# Design review: a minibinder against a bS18 acetyltransferase

The target is the [ribosomal protein bS18]-alanine N-acetyltransferase of an unclassified Spirochaetota bacterium, or possibly one domain of it.

Target sequence: MIINIRKALFTDIDHILEIEQESINSWTPTQFIQELSNEFSTFLVCEYNNSIAGYIIAWKIADEIQLNSIAVKRSFRKQGIGSRLLSEICKDDSGRSFTSVFLEVRSGNSDAIRFYTDNGFTKTGLREKYYNDDDAVLMEKKL

The starting design is a helical minibinder of 78 residues: KFDKEKYKELEKLYEELLKIDDDDDPEKFKEIKKKLKDLFSDDGPFSRPFKKILDAANDAETLKFNVRKMLKIMEARM

The site on the target combines strands, loops and part of a helix. It offers nonpolar surface at W27, F40, W59, I61, F102 and Y130, acidic groups at E39, D63, E64 and E104, and a positive charge at R127. The binder meets it mainly through helix 3, which lies against target E39, F40 and I61, and helix 4, which runs from target Q34 across the strands to E64.

All structures and binding outcomes here are computed predictions, not measurements.

## 1. E61H/E75Y

Predicted binding by the E61H/E75Y variant trails that of the starting design. Binder H61 gains packing against target T28 and Q31 and a hydrogen bond to the latter, while binder Y75 trades a salt bridge with target R127 for contact with L138. Other binder residues pick up R127, but hydrogen bonds to target Q34, N68 and Y130 disappear, which may outweigh the gains.

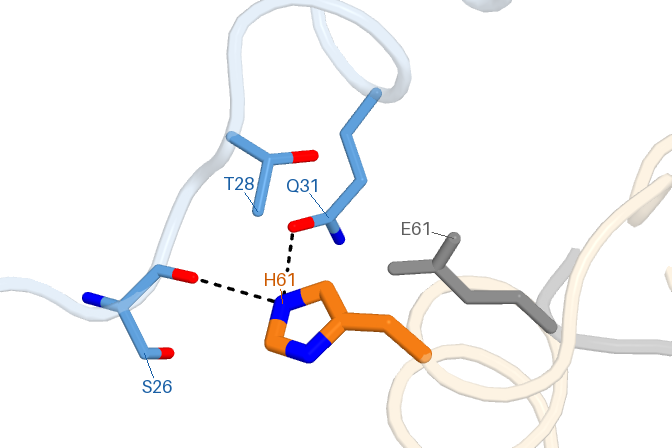
E61H beside target S26, T28 and Q31, with the old side chain in gray, the new one in orange and target residues in blue. The close-ups each come from a single predicted structure, whose polar contacts are dashed; the discussion ignores those that don't recur across predictions.

## 2. I53E/K69Y

With I53E/K69Y, the binder is predicted to hold the target far more loosely. In the incumbent, I53 rests on target F40 and W59, and K69 pairs with target E104 and hydrogen-bonds to N68. The variant cannot be placed reliably. Putting a charge against aromatic rings and removing a salt bridge are both plausible costs.

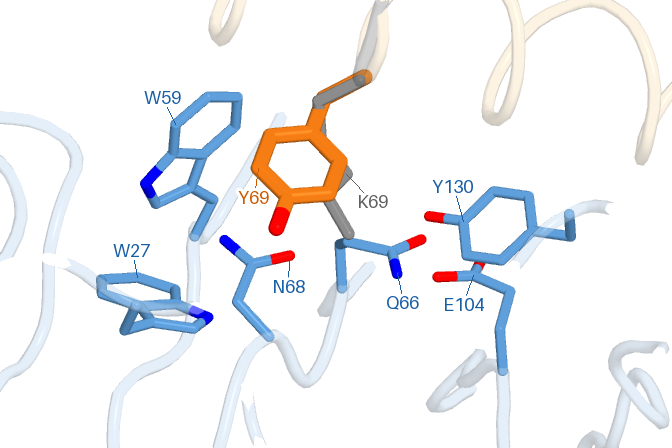
K69Y, with the variant laid onto the earlier design's pose, near target W59, N68 and E104.

## 3. I53L/R68F

For I53L/R68F, the predicted outcome is a large loss of affinity, again without a dependable pose. Leucine keeps binder position 53 nonpolar but changes its branching, and phenylalanine cannot make the hydrogen bond from binder R68 to the backbone of target Y130. Either swap, or their combination, could be responsible.

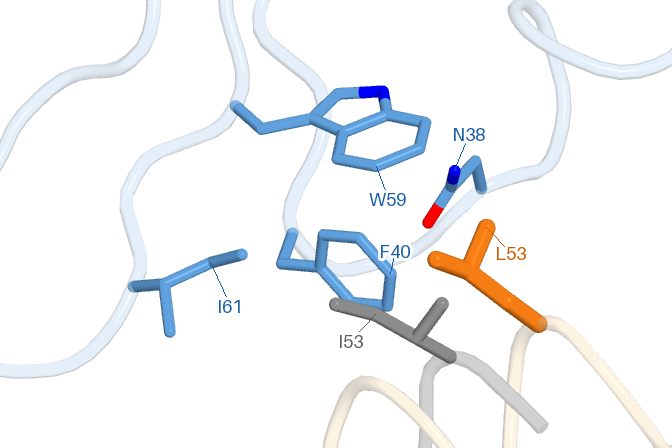
I53L among target N38, F40, W59 and I61.

## 4. N66M/K72W

Modelled binding by N66M/K72W falls short of the incumbent's. Binder M66 lies against target W59 as the asparagine does. Where binder K72 packs against target Y130, W72 adds a hydrogen bond to it and spreads over E104, R127, A136 and L138. Elsewhere, binder K1 loses its salt bridge to target E64, and binder F65 leaves target Q31. The bulky ring may win local contact at the expense of overall fit.

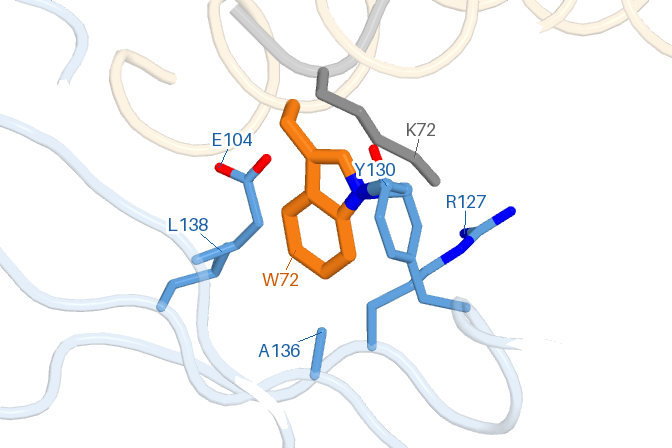
K72W with target E104, R127, Y130, A136 and L138.

## 5. A76R

With A76R, the design is expected to bind more tightly. Binder A76 only grazes target R127, whereas the arginine forms salt bridges with target E64 and E104, hydrogen-bonds to Q66 and lies against F102. A long cationic side chain appears to suit these acidic strands. The pose also shifts, pairing binder R48 with target E39 and bringing binder P49 and K52 onto target F40. A76R is carried forward in the new incumbent.

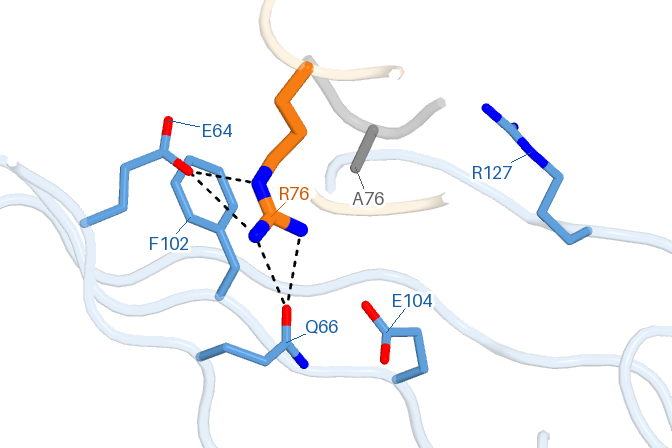
A76R with target E64, Q66, F102, E104 and R127.

## 6. T62Q

The computed result of T62Q is a loss of affinity. Binder T62, early in helix 4, touches target Q31 and Q34, but glutamine keeps only Q34. Helix 3 contacts also rearrange, and binder R48 loses its salt bridge to target E39. Compact threonine probably fits better against the target helix.

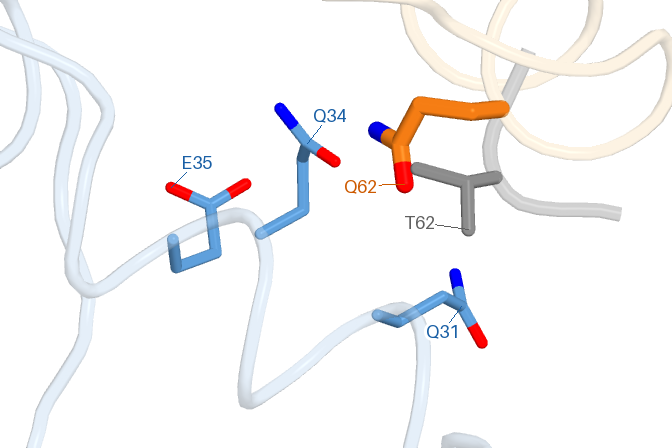
T62Q beside target Q31, Q34 and E35.

## 7. A57L/T62A

Predicted binding by A57L/T62A falls far behind the incumbent's. In the binder loop, L57 gains packing against target Q34, but binder A62 hardly reaches target Q31 or Q34. A backbone hydrogen bond to Q34 also passes from binder N58 to A56. Alanine may be too small at position 62, although the loop swap could share the blame.

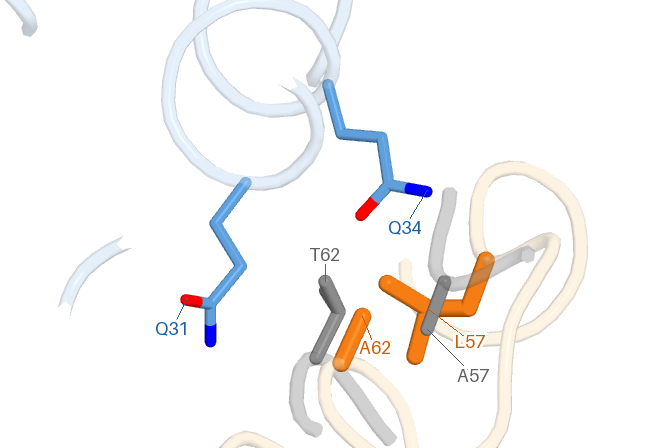
T62A and A57L beside target Q31 and Q34.

## 8. R68V/R77Y

The R68V/R77Y binder is modelled as binding much more weakly. Its V68 stays against target Y130 without arginine's hydrogen bond. Its Y77 replaces salt bridges to target D63 and E64 with packing and a hydrogen bond at E64, and binder R76 loses its pairing with target E104. Removing two positive charges beside an acidic site may contribute, but neither swap is isolated.

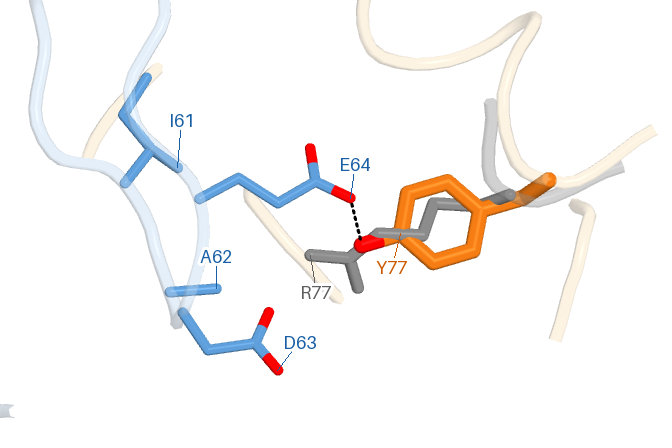
R77Y near target I61, A62, D63 and E64.

## 9. F50L/R76K

For F50L/R76K, predicted affinity drops sharply. Binder L50 nearly loses the contact that phenylalanine makes with target I61. Binder K76 still rests on target F102 but lacks arginine's bonds to E64, E104 and Q66. Positive charge alone seems unable to reproduce the network of the broad guanidinium group, though the reduced packing at position 50 may also count.

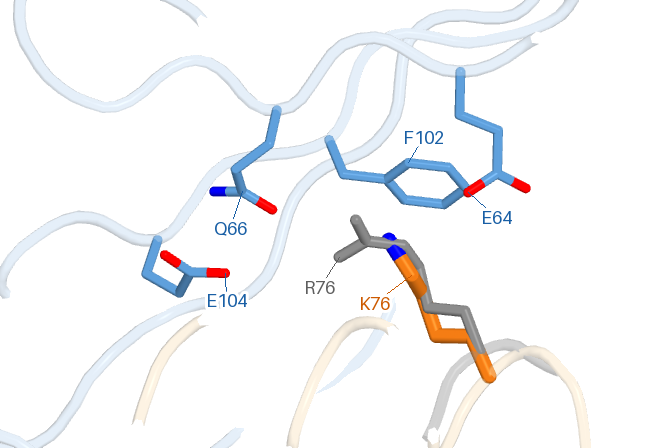
R76K with target E64, Q66, F102 and E104.

## 10. K69R/R77K

Computed binding by K69R/R77K is weaker than the incumbent's. Both swaps preserve charge, yet each gives up a salt bridge. Binder R69 hydrogen-bonds to target N68 instead of pairing with E104, and binder K77 keeps target E64 but loses D63. Side-chain geometry appears to matter along with charge.

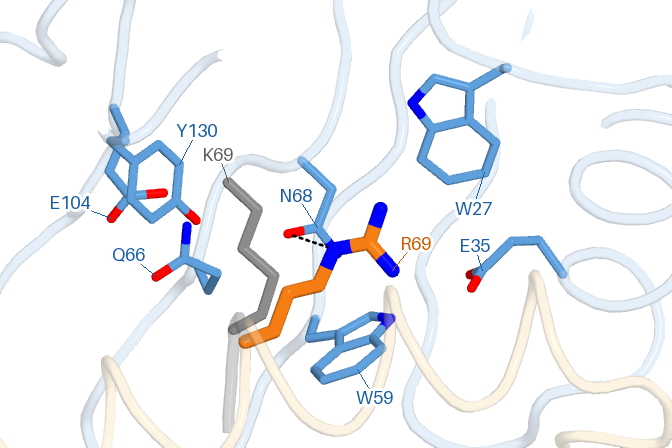
K69R among target residues including W59, N68 and E104.

## 11. R77H

With R77H, the design is predicted to bind about as well as the incumbent, and the swap is not kept. Histidine exchanges the salt bridges to target D63 and E64 for packing and a hydrogen bond at E64, while binder A57 gains a backbone hydrogen bond to target Q34. Those salt bridges therefore look replaceable, and their loss alone is unlikely to explain variants 8 and 10.

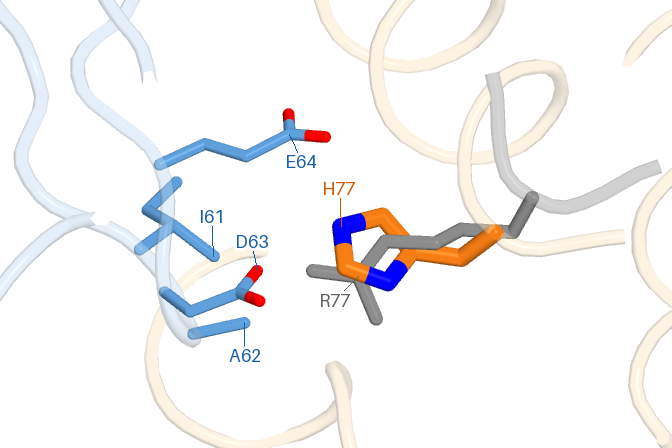
R77H near target I61, A62, D63 and E64.

## 12. F65M

The predicted outcome of F65M is reduced affinity. Binder F65 spans target W27 and N68, while methionine touches only W27. Binder K69 gains a hydrogen bond to target N68, and binder R76 loses its salt bridge to target E104. A flat, rigid ring probably fills this space better than a flexible chain.

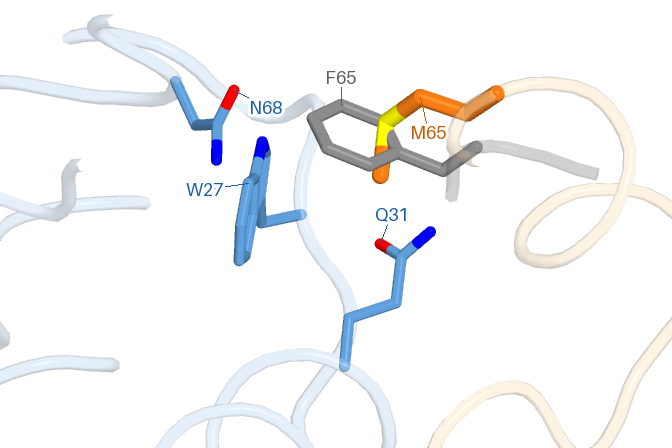
F65M beside target W27, Q31 and N68.

## 13. K52W/R76L

Modelled binding by K52W/R76L trails the incumbent's by a wide margin. Binder W52 leaves target E39 for S37 and N38 while keeping F40. Binder L76 finds nonpolar partners in target F102, L103 and L138 but cannot make arginine's polar bonds. The pose shifts, and binder N58 and T62 lose their hold on target Q34. As in variant 9, the result suggests a need for R76, with a second swap clouding the attribution.

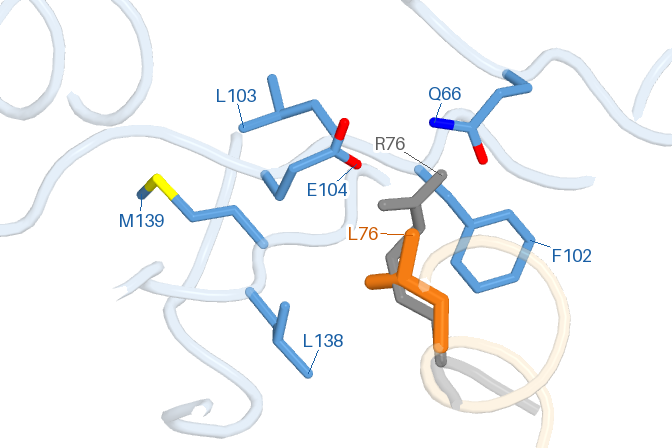
R76L, with the old binder laid onto the new pose, near target F102, L103, E104 and L138.

## 14. K52Y/K72L

The K52Y/K72L binder is predicted to grip the target more tightly. Its Y52 covers target E39 and F40 as lysine does, now with an aromatic ring. Its L72 removes a positive charge close to target R127 and packs against E104 as well as Y130. Less repulsion and better packing are both plausible causes, and the gain comes even though binder R76 loses its salt bridge to target E104. Both swaps join A76R in the incumbent.

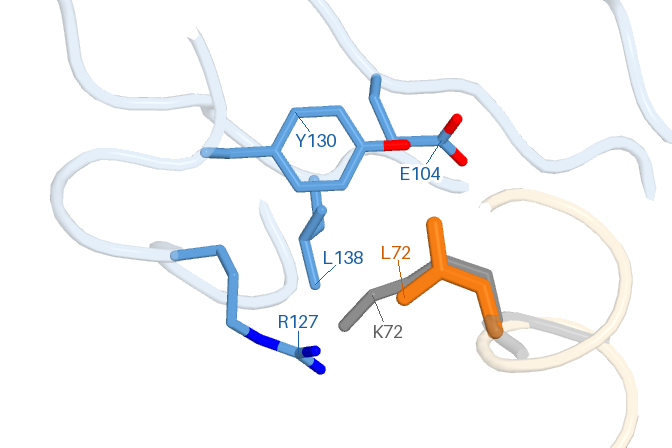
K72L with target E104, R127, Y130 and L138.

## 15. A56L/D59Q

For A56L/D59Q, computed affinity is essentially unchanged. Binder L56 adds target Q34 to the existing N38 contact, while binder Q59 touches target T30 in place of hydrogen-bonding to Q34. Binder N58 and T62 also lose hydrogen bonds to that glutamine. New packing may simply offset the lost bonds, and the incumbent stands.

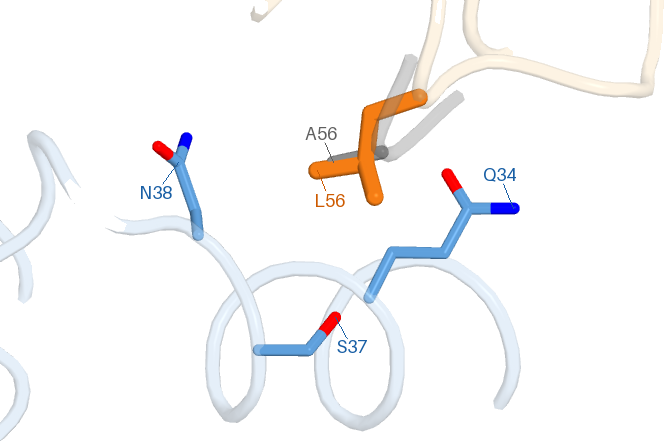
A56L beside target Q34, S37 and N38.

## 16. R68L/E75R

Predicted binding by R68L/E75R resembles that of the incumbent, which is retained. Binder L68 keeps the packing against target Y130 but not the hydrogen bonds, and binder K69 supplies one instead. Reversing the charge at binder position 75 removes the salt bridge to target R127 and leaves no stable contact. Neither original side chain seems essential in this background.

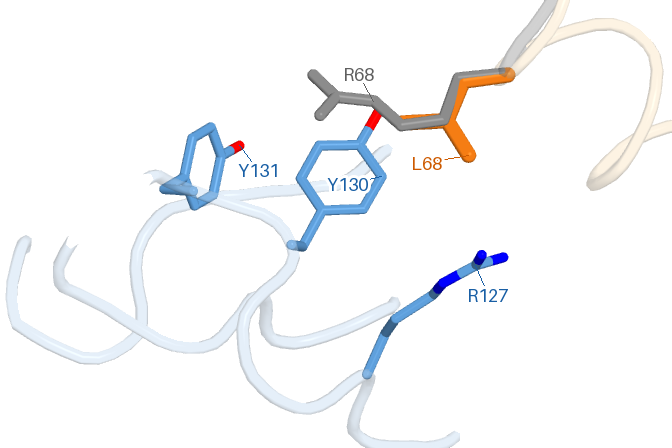
R68L near target R127, Y130 and Y131.

## 17. F46H/R68S

With F46H/R68S, tighter binding is predicted. Binder S68 still touches and hydrogen-bonds to target Y130, though the bond to its backbone is gone, and binder K69 gains a bond to the same tyrosine. Binder H46 gives up most of phenylalanine's contact with target I61. The contacts do not clearly explain the gain, since the K69 bond also appears in variants 8 and 16. Both swaps are carried forward.

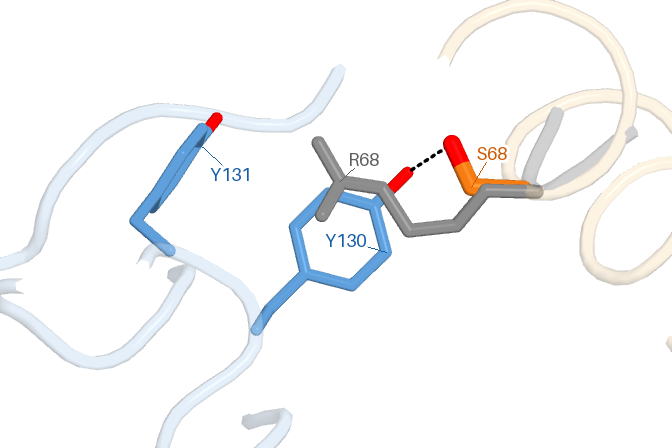
R68S beside target Y130 and Y131.

## 18. L39V

The expected outcome of L39V is no real change in affinity. The position lies in binder helix 2, and neither side chain makes lasting contact with the target, which fits a neutral result. The incumbent keeps leucine.

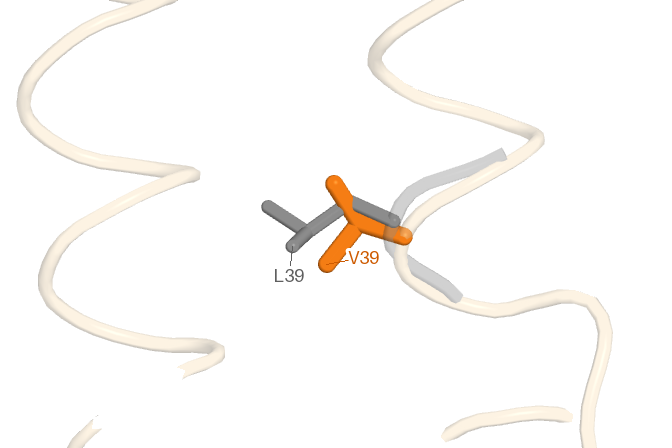
L39V, with no target residue close enough to be drawn.

## 19. R48H/I53V

Modelled binding by R48H/I53V roughly matches the incumbent's. Binder H48 loses the salt bridge to target E39 but stays against F40, and binder V53 preserves the contact with target W59. The retained packing may be enough, with valine sharing isoleucine's branching near the backbone. Neither swap is adopted.

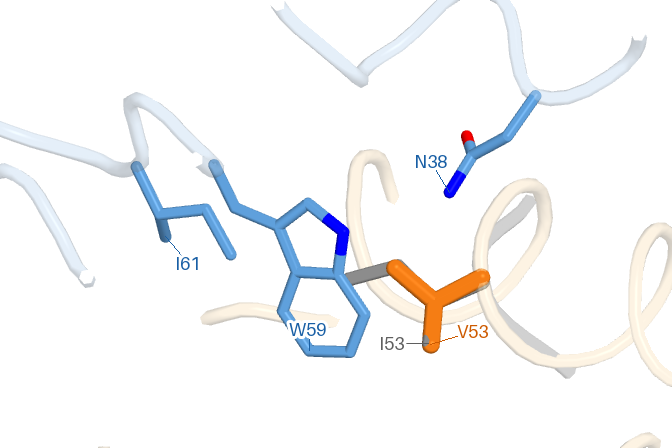
I53V among target N38, W59 and I61.

## The final design and what the target wants

The best design is variant 17, which carries F46H/K52Y/R68S/K72L/A76R. It is predicted to bind far better than the starting design, and its interface is modelled with confidence.

Final sequence: KFDKEKYKELEKLYEELLKIDDDDDPEKFKEIKKKLKDLFSDDGPHSRPFKYILDAANDAETLKFNVSKMLLIMERRM

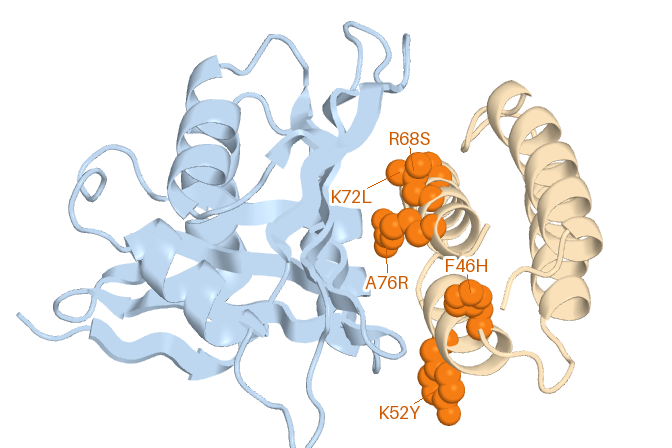
The final complex, with the target in pale blue, the binder in pale orange and side chains that differ from the start as orange spheres.

The predictions favor a binder whose helix 4 brings well-placed positive charge to the target's acidic strands. The clearest case is arginine at 76, which reaches target E64, Q66 and F102; variants with lysine or leucine there fare far worse, each alongside another swap. The same helix does best with compact threonine at 62 against target Q31 and Q34, phenylalanine at 65 against W27 and N68, and, on less direct evidence, lysine at 69 paired with E104. Binder I73 covers target W59 and Q66 but is untested.

Near target R127 and Y130, the favored binder residues are modest in size and uncharged: leucine at 72 and serine at 68, each supported only as part of a pair. On helix 3, the predictions favor packing over target F40, W59 and I61, supplied by binder P49, F50, Y52 and isoleucine or valine at 53. Salt bridges from binder positions 48, 75 and 77 appear replaceable.

The predictions argue against glutamine at binder position 62 and methionine at 65. Paired swaps also cast doubt on alanine at 62, glutamate or leucine at 53, tyrosine or arginine at 69 and tryptophan at 72. Extra contacts from a larger side chain do not by themselves promise better predicted binding.